Side-chain substitutions in a minibinder against a Halorhodospira acetyltransferase

The surface that the binder covers on its target, a GCN5-related N-acetyltransferase from Halorhodospira, centres on a set of strands bearing aromatic, aliphatic and polar side chains. Loops and a short stretch of helix border it and supply several acidic groups.

The target sequence is: MEYMQLRPTSPEDLDFVRAVESAPENAEFVEQWTLAEHQACLRASSCAHFILETGRPLRAVGYAILQDVDHPDGTVLLRRIAIAGKGRGYGRRAVRALVEYVFTELGGQRLWLSVLTRNRRALRLYRDLGFADDPQAPPTHGSRILLLERRAERQ

The 77-residue minibinder starts as: MSRYERLSESEKILAKHLYYQLYGPGYFDGDKELRRLATKGPSEEEKRARENRPSLYSQEELDEILEELLELFRRAA

Here is the predicted structure of the unmutated complex.
Amino acid sequence: MEYMQLRPTSPEDLDFVRAVESAPENAEFVEQWTLAEHQACLRASSCAHFILETGRPLRAVGYAILQDVDHPDGTVLLRRIAIAGKGRGYGRRAVRALVEYVFTELGGQRLWLSVLTRNRRALRLYRDLGFADDPQAPPTHGSRILLLERRAERQ
Amino acid sequence: MSRYERLSESEKILAKHLYYQLYGPGYFDGDKELRRLATKGPSEEEKRARENRPSLYSQEELDEILEELLELFRRAA
């Protein structure tokens, strides 16, 4: 498998996006948005909506949403990531691509997310990639806030 | 300096998390929304969002989330 590509979502992609988020493998872990909410995100400068693509030829394997991408304090939210066809490493590759995008393209300082504590697979994945618990935000209501800080350059 | 601006970075992240769980996507200014919630309660749009959107949380859990958000705001130094 090659690198995961982040392609900006267009309105034509939204049937795919909603099919992925409502699929049984995702629906218990992923908030369901209305079509109008997805459309508003496509229009908002603070929101980045991506189709996740990989393979030769490129194929859509999921989508992701970043929020607060333009906030002056550099704190970016990974609001949503949902994968079609889990168990193929797409989630790990997608999160790595999003981390790279946030820290190099956006110039962000930190990336945070919320994950249900019962989503053991996602928790393991995020921790393997260096996300850590926020010590000032303990688990509450069955969810946990995880945070990844940008590493300072050494030069 | 507004009450929201006095929150730590982690507290602001928690406030965003709690608000987004209650009312979904949209612009969240922080202080404006939290002051209104604390003094006047949710707007009609926020009420409809909470009632009409699917949630991973029960309505009882969302009530608890709202109280946590308001307590975070009220105790800001």

In the starting design, the binder's first helix lies across target Thr75, Leu77, Trp112, Ser114 and Ile145. Its loops reach target Glu31, Trp33, Glu37 and Leu116, and its fourth helix meets the target loop carrying His141. All structures and outcomes described here are computed predictions, plausible but not verified by measurement.

1. The first variant changes isoleucine 13 to threonine in the binder's first helix, where the isoleucine rests against target Thr75, Trp112 and Ile145. Following this substitution, the target is predicted to be bound far worse than by the starting design. The binder can no longer be placed reliably, perhaps because the smaller, more polar threonine covers this largely hydrophobic patch poorly.

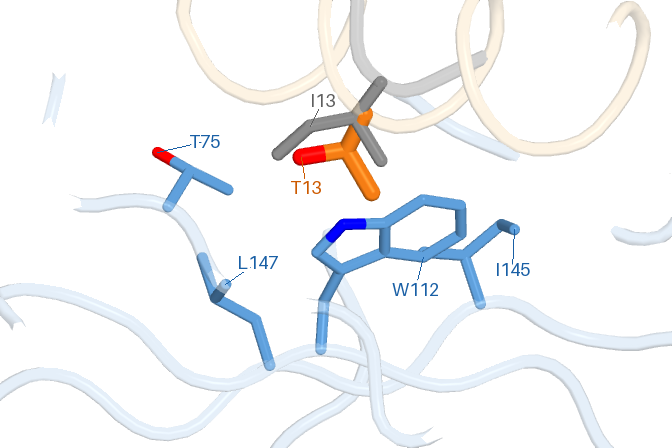
Isoleucine 13 to threonine, with the old side chain gray, the new one orange, and target Thr75, Trp112, Ile145 and Leu147 blue. Throughout, dashed lines are the polar contacts of just the one model drawn; a bond that most other predictions lack is treated as absent in the text.

2. At the same position, facing the same three target residues, this variant changes isoleucine 13 to glutamate. For predicted binding, the substitution is strongly detrimental. No dependable arrangement of the complex emerges, and a likely cause is the cost of stripping water from a carboxylate to bury it against nonpolar groups.

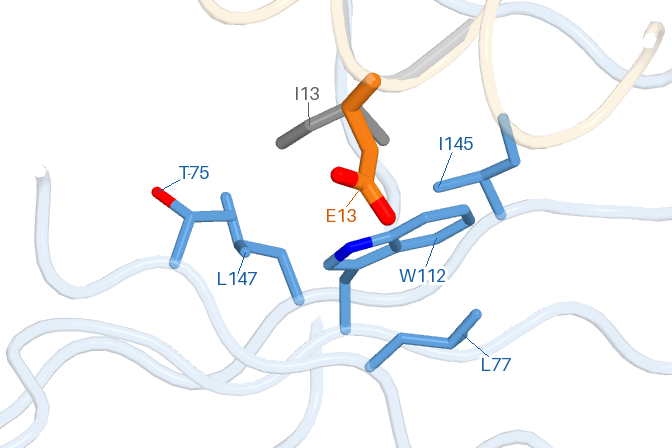
Isoleucine 13 to glutamate, laid onto the earlier pose beside target Thr75, Trp112 and Ile145.

3. Isoleucine 13 to glutamate is now combined with glutamate 61 to glutamine and glutamate 64 to valine, at fourth-helix positions that only graze target His141. With these substitutions, modelled binding weakens greatly. The binder's position is again uncertain. Its Glu13 is probably explanation enough, and the starting design remains the best so far.

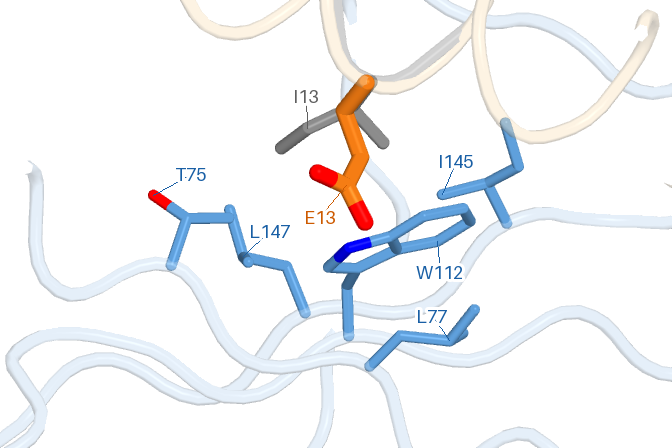
Isoleucine 13 to glutamate in the triple variant, laid onto the earlier pose near target Leu77, Trp112 and Ile145.

4. Isoleucine 65 to alanine shortens a fourth-helix side chain that lies against target His141. Following this substitution, the target is expected to be bound far better, and the variant becomes the best design so far. Binder Ala65 has no lasting target contact, but binder Gln21 now hydrogen bonds to the backbone of target His141. Binder Leu56 also gains contact with target Glu31 and a backbone hydrogen bond to target Arg118, although its neighbours Pro54 and Tyr57 lose some packing. Removing bulk may let the binder settle more favorably.

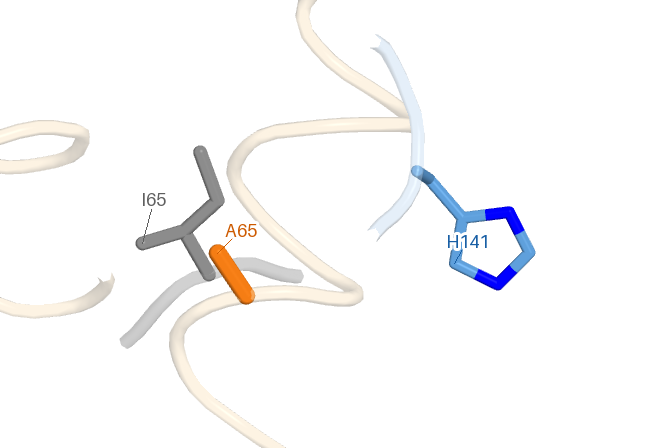
Isoleucine 65 to alanine beside target His141.

5. Leucine 37 to phenylalanine, in the second helix, accompanies arginine 48 to glutamate, in the third; neither original residue touches the target consistently. For computed binding, the pair is highly beneficial, and both are carried forward. The new side chains also lack steady contacts. Elsewhere, binder Tyr20 hydrogen bonds to target Gln67 and the backbone of binder Gly24 to target Arg79, while target Glu31 exchanges a salt bridge with binder Arg53 for packing with binder Pro25. The effect appears indirect and cannot be assigned to either substitution.

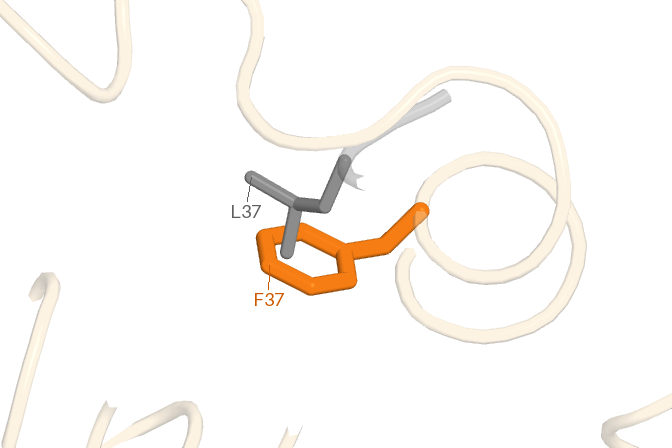
Leucine 37 to phenylalanine, with the old binder laid onto the new pose and no target residue near enough to draw.

6. This variant changes glycine 26 to leucine and tyrosine 27 to histidine in the loop after the first helix, and glutamate 68 to threonine in the fourth helix. The glycine brushes target Glu37, the tyrosine's backbone hydrogen bonds to target Arg79, and the glutamate skims target Pro139, Thr140 and His141. With these substitutions, predicted binding improves, and all three are kept. Binder Thr68 hydrogen bonds to target His141, whereas the new loop residues hold no steady contacts. The backbone of binder Phe28 gains a hydrogen bond to target Gln67, and binder Arg53 recovers its bridge to target Glu31. These polar contacts may together explain the gain.

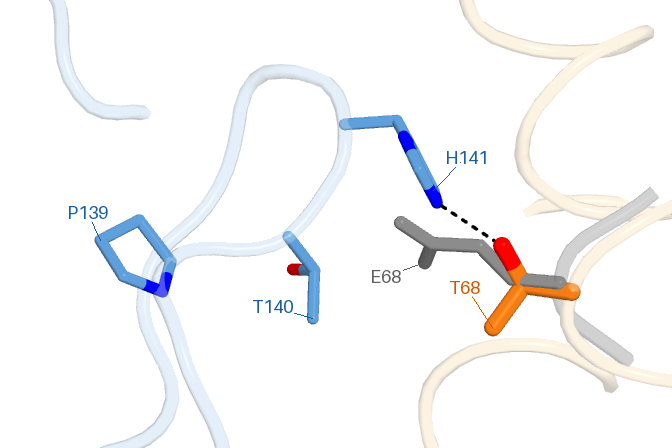
Glutamate 68 to threonine beside target Pro139, Thr140 and His141.

7. Glutamate 61 to valine replaces a fourth-helix residue that now leans on target His141. Following this substitution, the target is predicted to be bound about as well as by the best design so far, which is retained. Valine preserves the packing, suggesting that the charge is dispensable, although a few contacts elsewhere lapse.

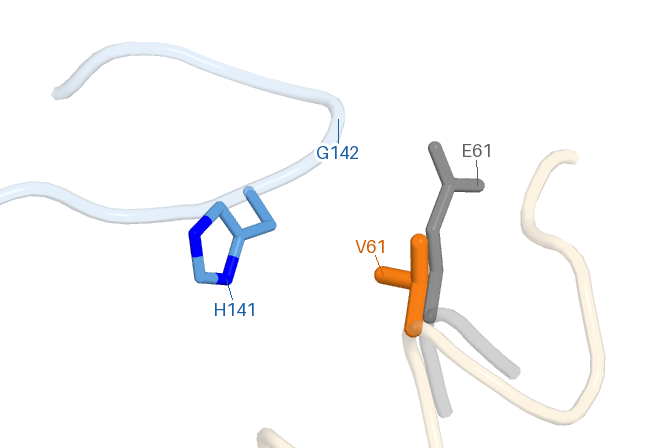
Glutamate 61 to valine beside target His141 and Gly142.

8. Tyrosine 20 to histidine, in the first helix, joins two loop substitutions, glycine 24 to aspartate and leucine 56 to tryptophan. The tyrosine contacts target Gln67, Leu77 and Arg79, and the glycine's backbone bonds to the same arginine. The leucine meets target Phe29, Val30, Glu31, Leu116 and Arg118. For modelled binding, the combination is detrimental and is set aside. Binder His20 scarcely reaches the target and binder Trp56 loses target Leu116. These losses may outweigh a new salt bridge from binder Asp24 to target Arg79, though the three effects cannot be separated.

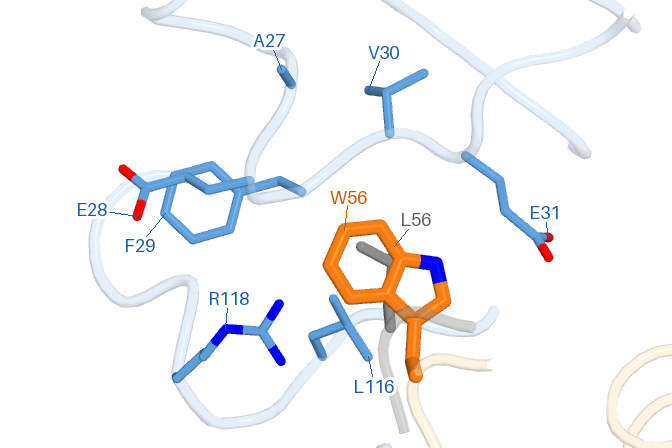
Leucine 56 to tryptophan among target Phe29, Val30, Glu31, Leu116 and Arg118.

9. Here the substitutions are lysine 16 to arginine, arginine 53 to valine and glutamate 61 to arginine. The first-helix lysine pairs with target Asp68 and lies on Trp112, the loop arginine bridges target Glu31 and Glu37, and the glutamate touches target His141. With these changes, computed binding weakens, and none is kept. Binder Arg16 and Arg61 retain their predecessors' contacts, the former adding a hydrogen bond to target His71, but binder Val53 has no stable partner. Leaving the acidic patch unengaged is a plausible, unisolated cause.

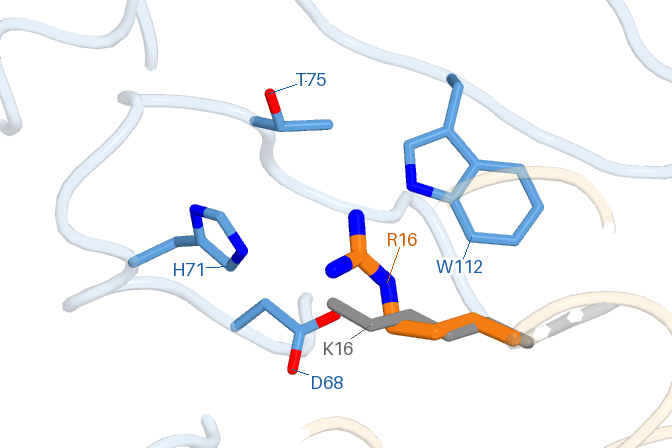
Lysine 16 to arginine near target Asp68, His71 and Trp112.

10. Leucine 14 to valine alters a first-helix contact with target Ile145, while tyrosine 57 to tryptophan alters a loop contact with target Leu116, Gly142 and Ser143. Following both, the target is expected to be bound about as well as before, and neither is adopted. Both new residues keep that packing, and binder Val14 adds target Pro138, but the tyrosine's hydrogen bond to target Ser143 disappears. Binder His17 now bonds to that serine, which may compensate.

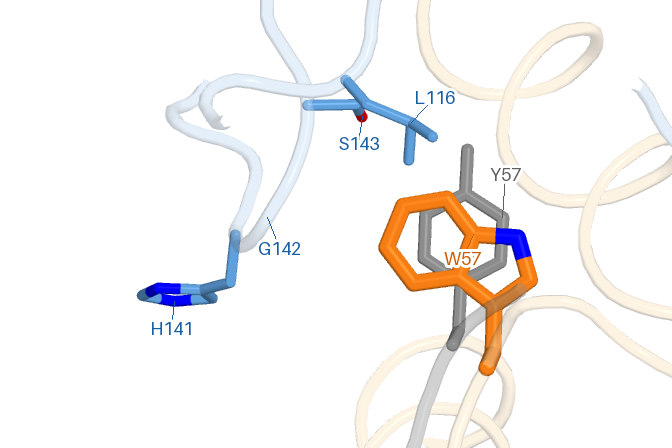
Tyrosine 57 to tryptophan beside target Leu116, Gly142 and Ser143.

11. Glutamine 21 to serine shortens the first-helix residue bonded to the backbone of target His141, and arginine 53 to tyrosine replaces the partner of target Glu31 and Glu37. For predicted binding, the pair is roughly neutral and is not retained. Binder Ser21 loses contact, while binder Tyr53 lies against target Glu31 and hydrogen bonds to it. A large polar residue can apparently stand in for the charge.

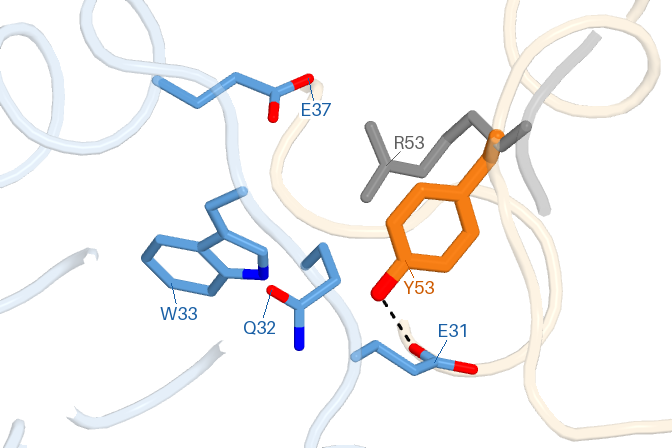
Arginine 53 to tyrosine near target Glu31, Trp33 and Glu37.

12. Lysine 16 to histidine changes the first-helix residue that pairs with target Asp68 and rests on Trp112. With this substitution, modelled binding holds steady, and the lysine stays. Histidine gives up the salt bridge but still meets the tryptophan, suggesting that packing matters more here than charge.

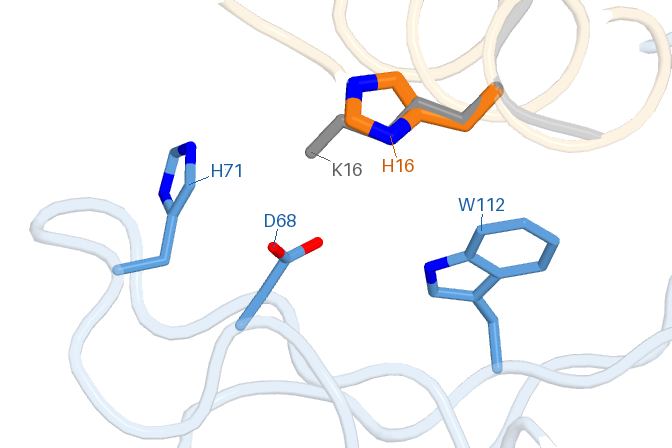
Lysine 16 to histidine near target Asp68, His71 and Trp112.

13. Proline 25 to lysine affects a loop residue seated on target Trp33 and Glu37, and glutamate 61 to asparagine affects a contact with target His141. Following these substitutions, the target is predicted to be bound worse than by the best design so far, so both are dropped. Both positions keep their packing, and binder Lys25 even forms a salt bridge with target Glu37. However, binder Phe28 loses its backbone bond to target Gln67. The rigid proline may help shape this loop, although the asparagine could also contribute to the loss.

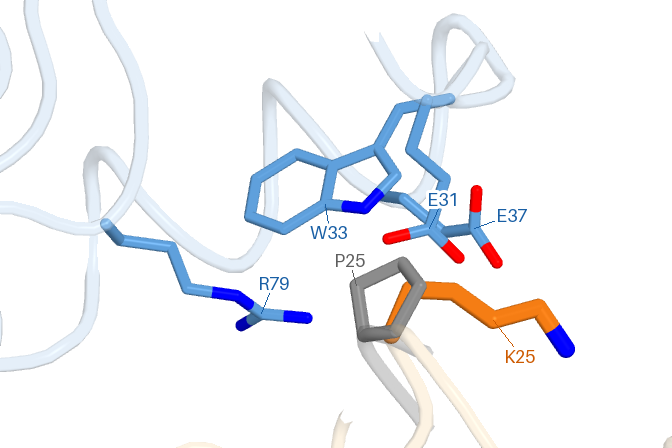
Proline 25 to lysine among target Glu31, Trp33, Glu37 and Arg79.

14. Glutamate 64 to arginine reverses the charge of a fourth-helix residue lying against target His141. For computed binding, the substitution is essentially neutral and is not taken forward. Arginine makes the same contact, which therefore seems indifferent to the sign of the charge.

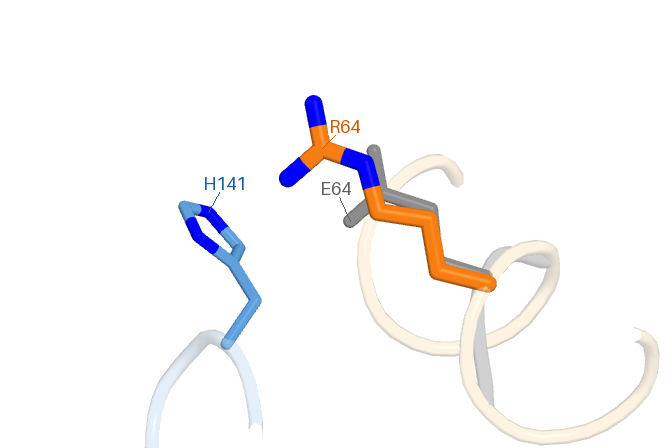
Glutamate 64 to arginine beside target His141.

15. Glutamate 64 to asparagine puts a shorter, uncharged residue at that same contact with target His141. With it, predicted binding is little changed, and the glutamate remains. The packing persists, while binder Thr68 loses its hydrogen bond and binder His17 gains one to target Ser143. Position 64 appears tolerant of length as well as charge.

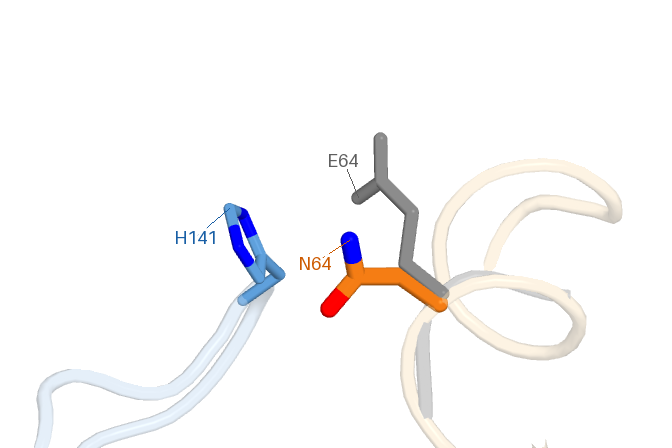
Glutamate 64 to asparagine beside target His141.

16. Lysine 12 to glutamine, in the first helix, and alanine 49 to glutamate, in the third, alter residues without persistent target contacts. Following them, the target is expected to be bound about equally well, and neither is kept. Binder Gln12 remains unengaged, and binder Glu49 approaches the like-charged target Glu37. Water may screen that repulsion.

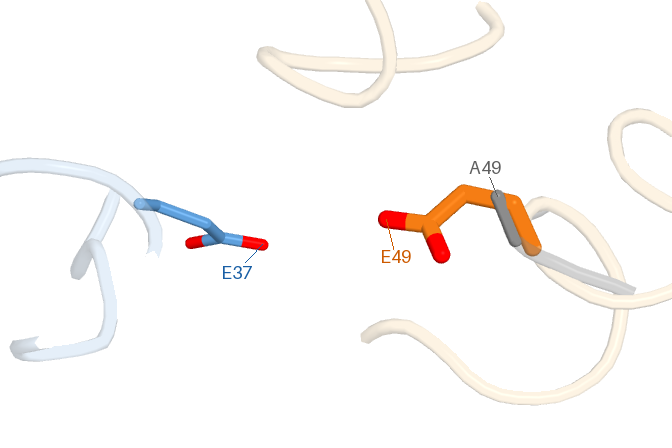
Alanine 49 to glutamate near target Glu37.

17. Glutamate 9 to isoleucine replaces a first-helix residue that forms a salt bridge with target Arg110 and a hydrogen bond with target Thr75, but sits near target Asp73. For modelled binding, the substitution is about neutral and is left out. Binder Ile9 rests against target Asp73 and Arg110, so new packing and relief of repulsion may offset the lost polar bonds.

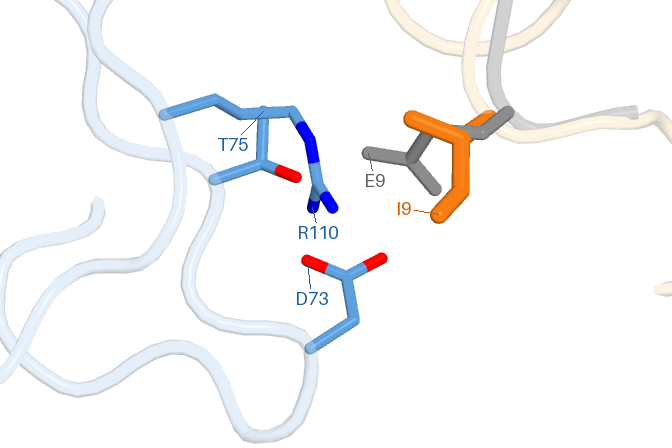
Glutamate 9 to isoleucine near target Asp73, Thr75 and Arg110.

18. Aspartate 31 to asparagine neutralizes a second-helix residue that hydrogen bonds to target His71 close to the acidic target Asp68. With this substitution, predicted binding weakens, and the aspartate is retained. Binder Asn31 holds no steady contact, and binder Leu14, Tyr20 and Phe28 each lose an interaction. The carboxylate's bond to the histidine may help position the binder, outweighing the nearby like charge.

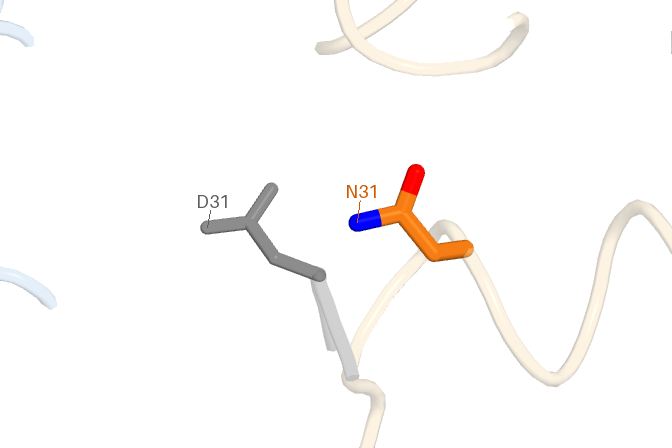
Aspartate 31 to asparagine, with the old binder laid onto the new pose and no target residue near enough to draw.

19. Glutamate 9 to isoleucine returns with leucine 14 to alanine and threonine 39 to glutamate. The original glutamate bonds to target Thr75 and Arg110, the leucine touches target Ile145, and the second-helix threonine has no regular target partner. Following these substitutions, the target is predicted to be bound about as well as by the best design so far, which stands. Binder Ile9 meets target Arg110, binder Ala14 meets target Pro138, and binder Glu39 stays free. Alternative packing may make up for what is removed.

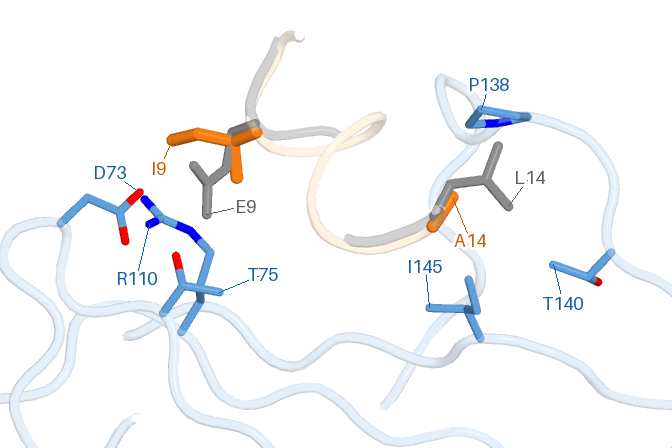
Glutamate 9 to isoleucine and leucine 14 to alanine near target Arg110, Pro138 and Ile145.

The best design overall is variant 6, which has a confidently modelled interface and is predicted to bind far better than the start. It carries glycine 26 to leucine, tyrosine 27 to histidine, leucine 37 to phenylalanine, arginine 48 to glutamate, isoleucine 65 to alanine and glutamate 68 to threonine.

Its sequence is: MSRYERLSESEKILAKHLYYQLYGPLHFDGDKELRRFATKGPSEEEKEARENRPSLYSQEELDEALETLLELFRRAA

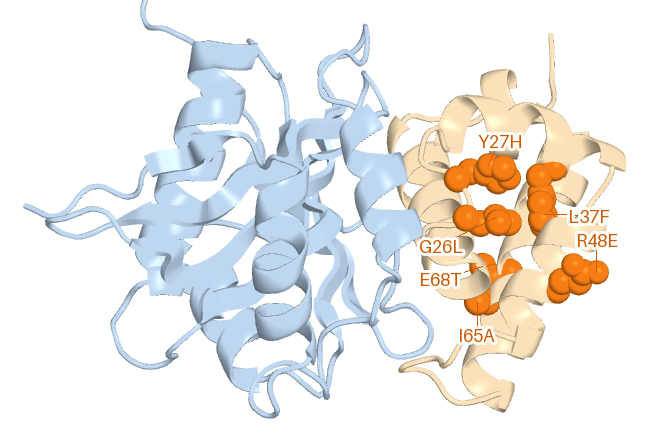
The final complex, with the target pale blue, the binder pale orange and the side chains that differ from the start as orange spheres.

The predictions favor a binder whose first helix sets a hydrophobic Ile13 against target Thr75, Trp112 and Ile145. They also favor a small residue, alanine, at binder position 65, and an aspartate at position 31 to meet target His71. Less directly, the combined substitutions support keeping binder Tyr20, Gly24, Pro25 and Leu56, along with a residue at position 53, such as arginine or tyrosine, that can reach and bond to target Glu31. The substitutions at positions 26, 27, 37, 48 and 68 are supported only in their groups, and most lack direct contacts.

Binder positions 9, 14, 16, 57, 61 and 64 each accept at least one alternative that still touches the target. The predictions disfavor threonine or glutamate at position 13, the bulk of isoleucine at 65 and asparagine at 31. They also caution against adding salt bridges at the expense of existing contacts, since both variants that gain one from the loop after the first helix are expected to bind worse.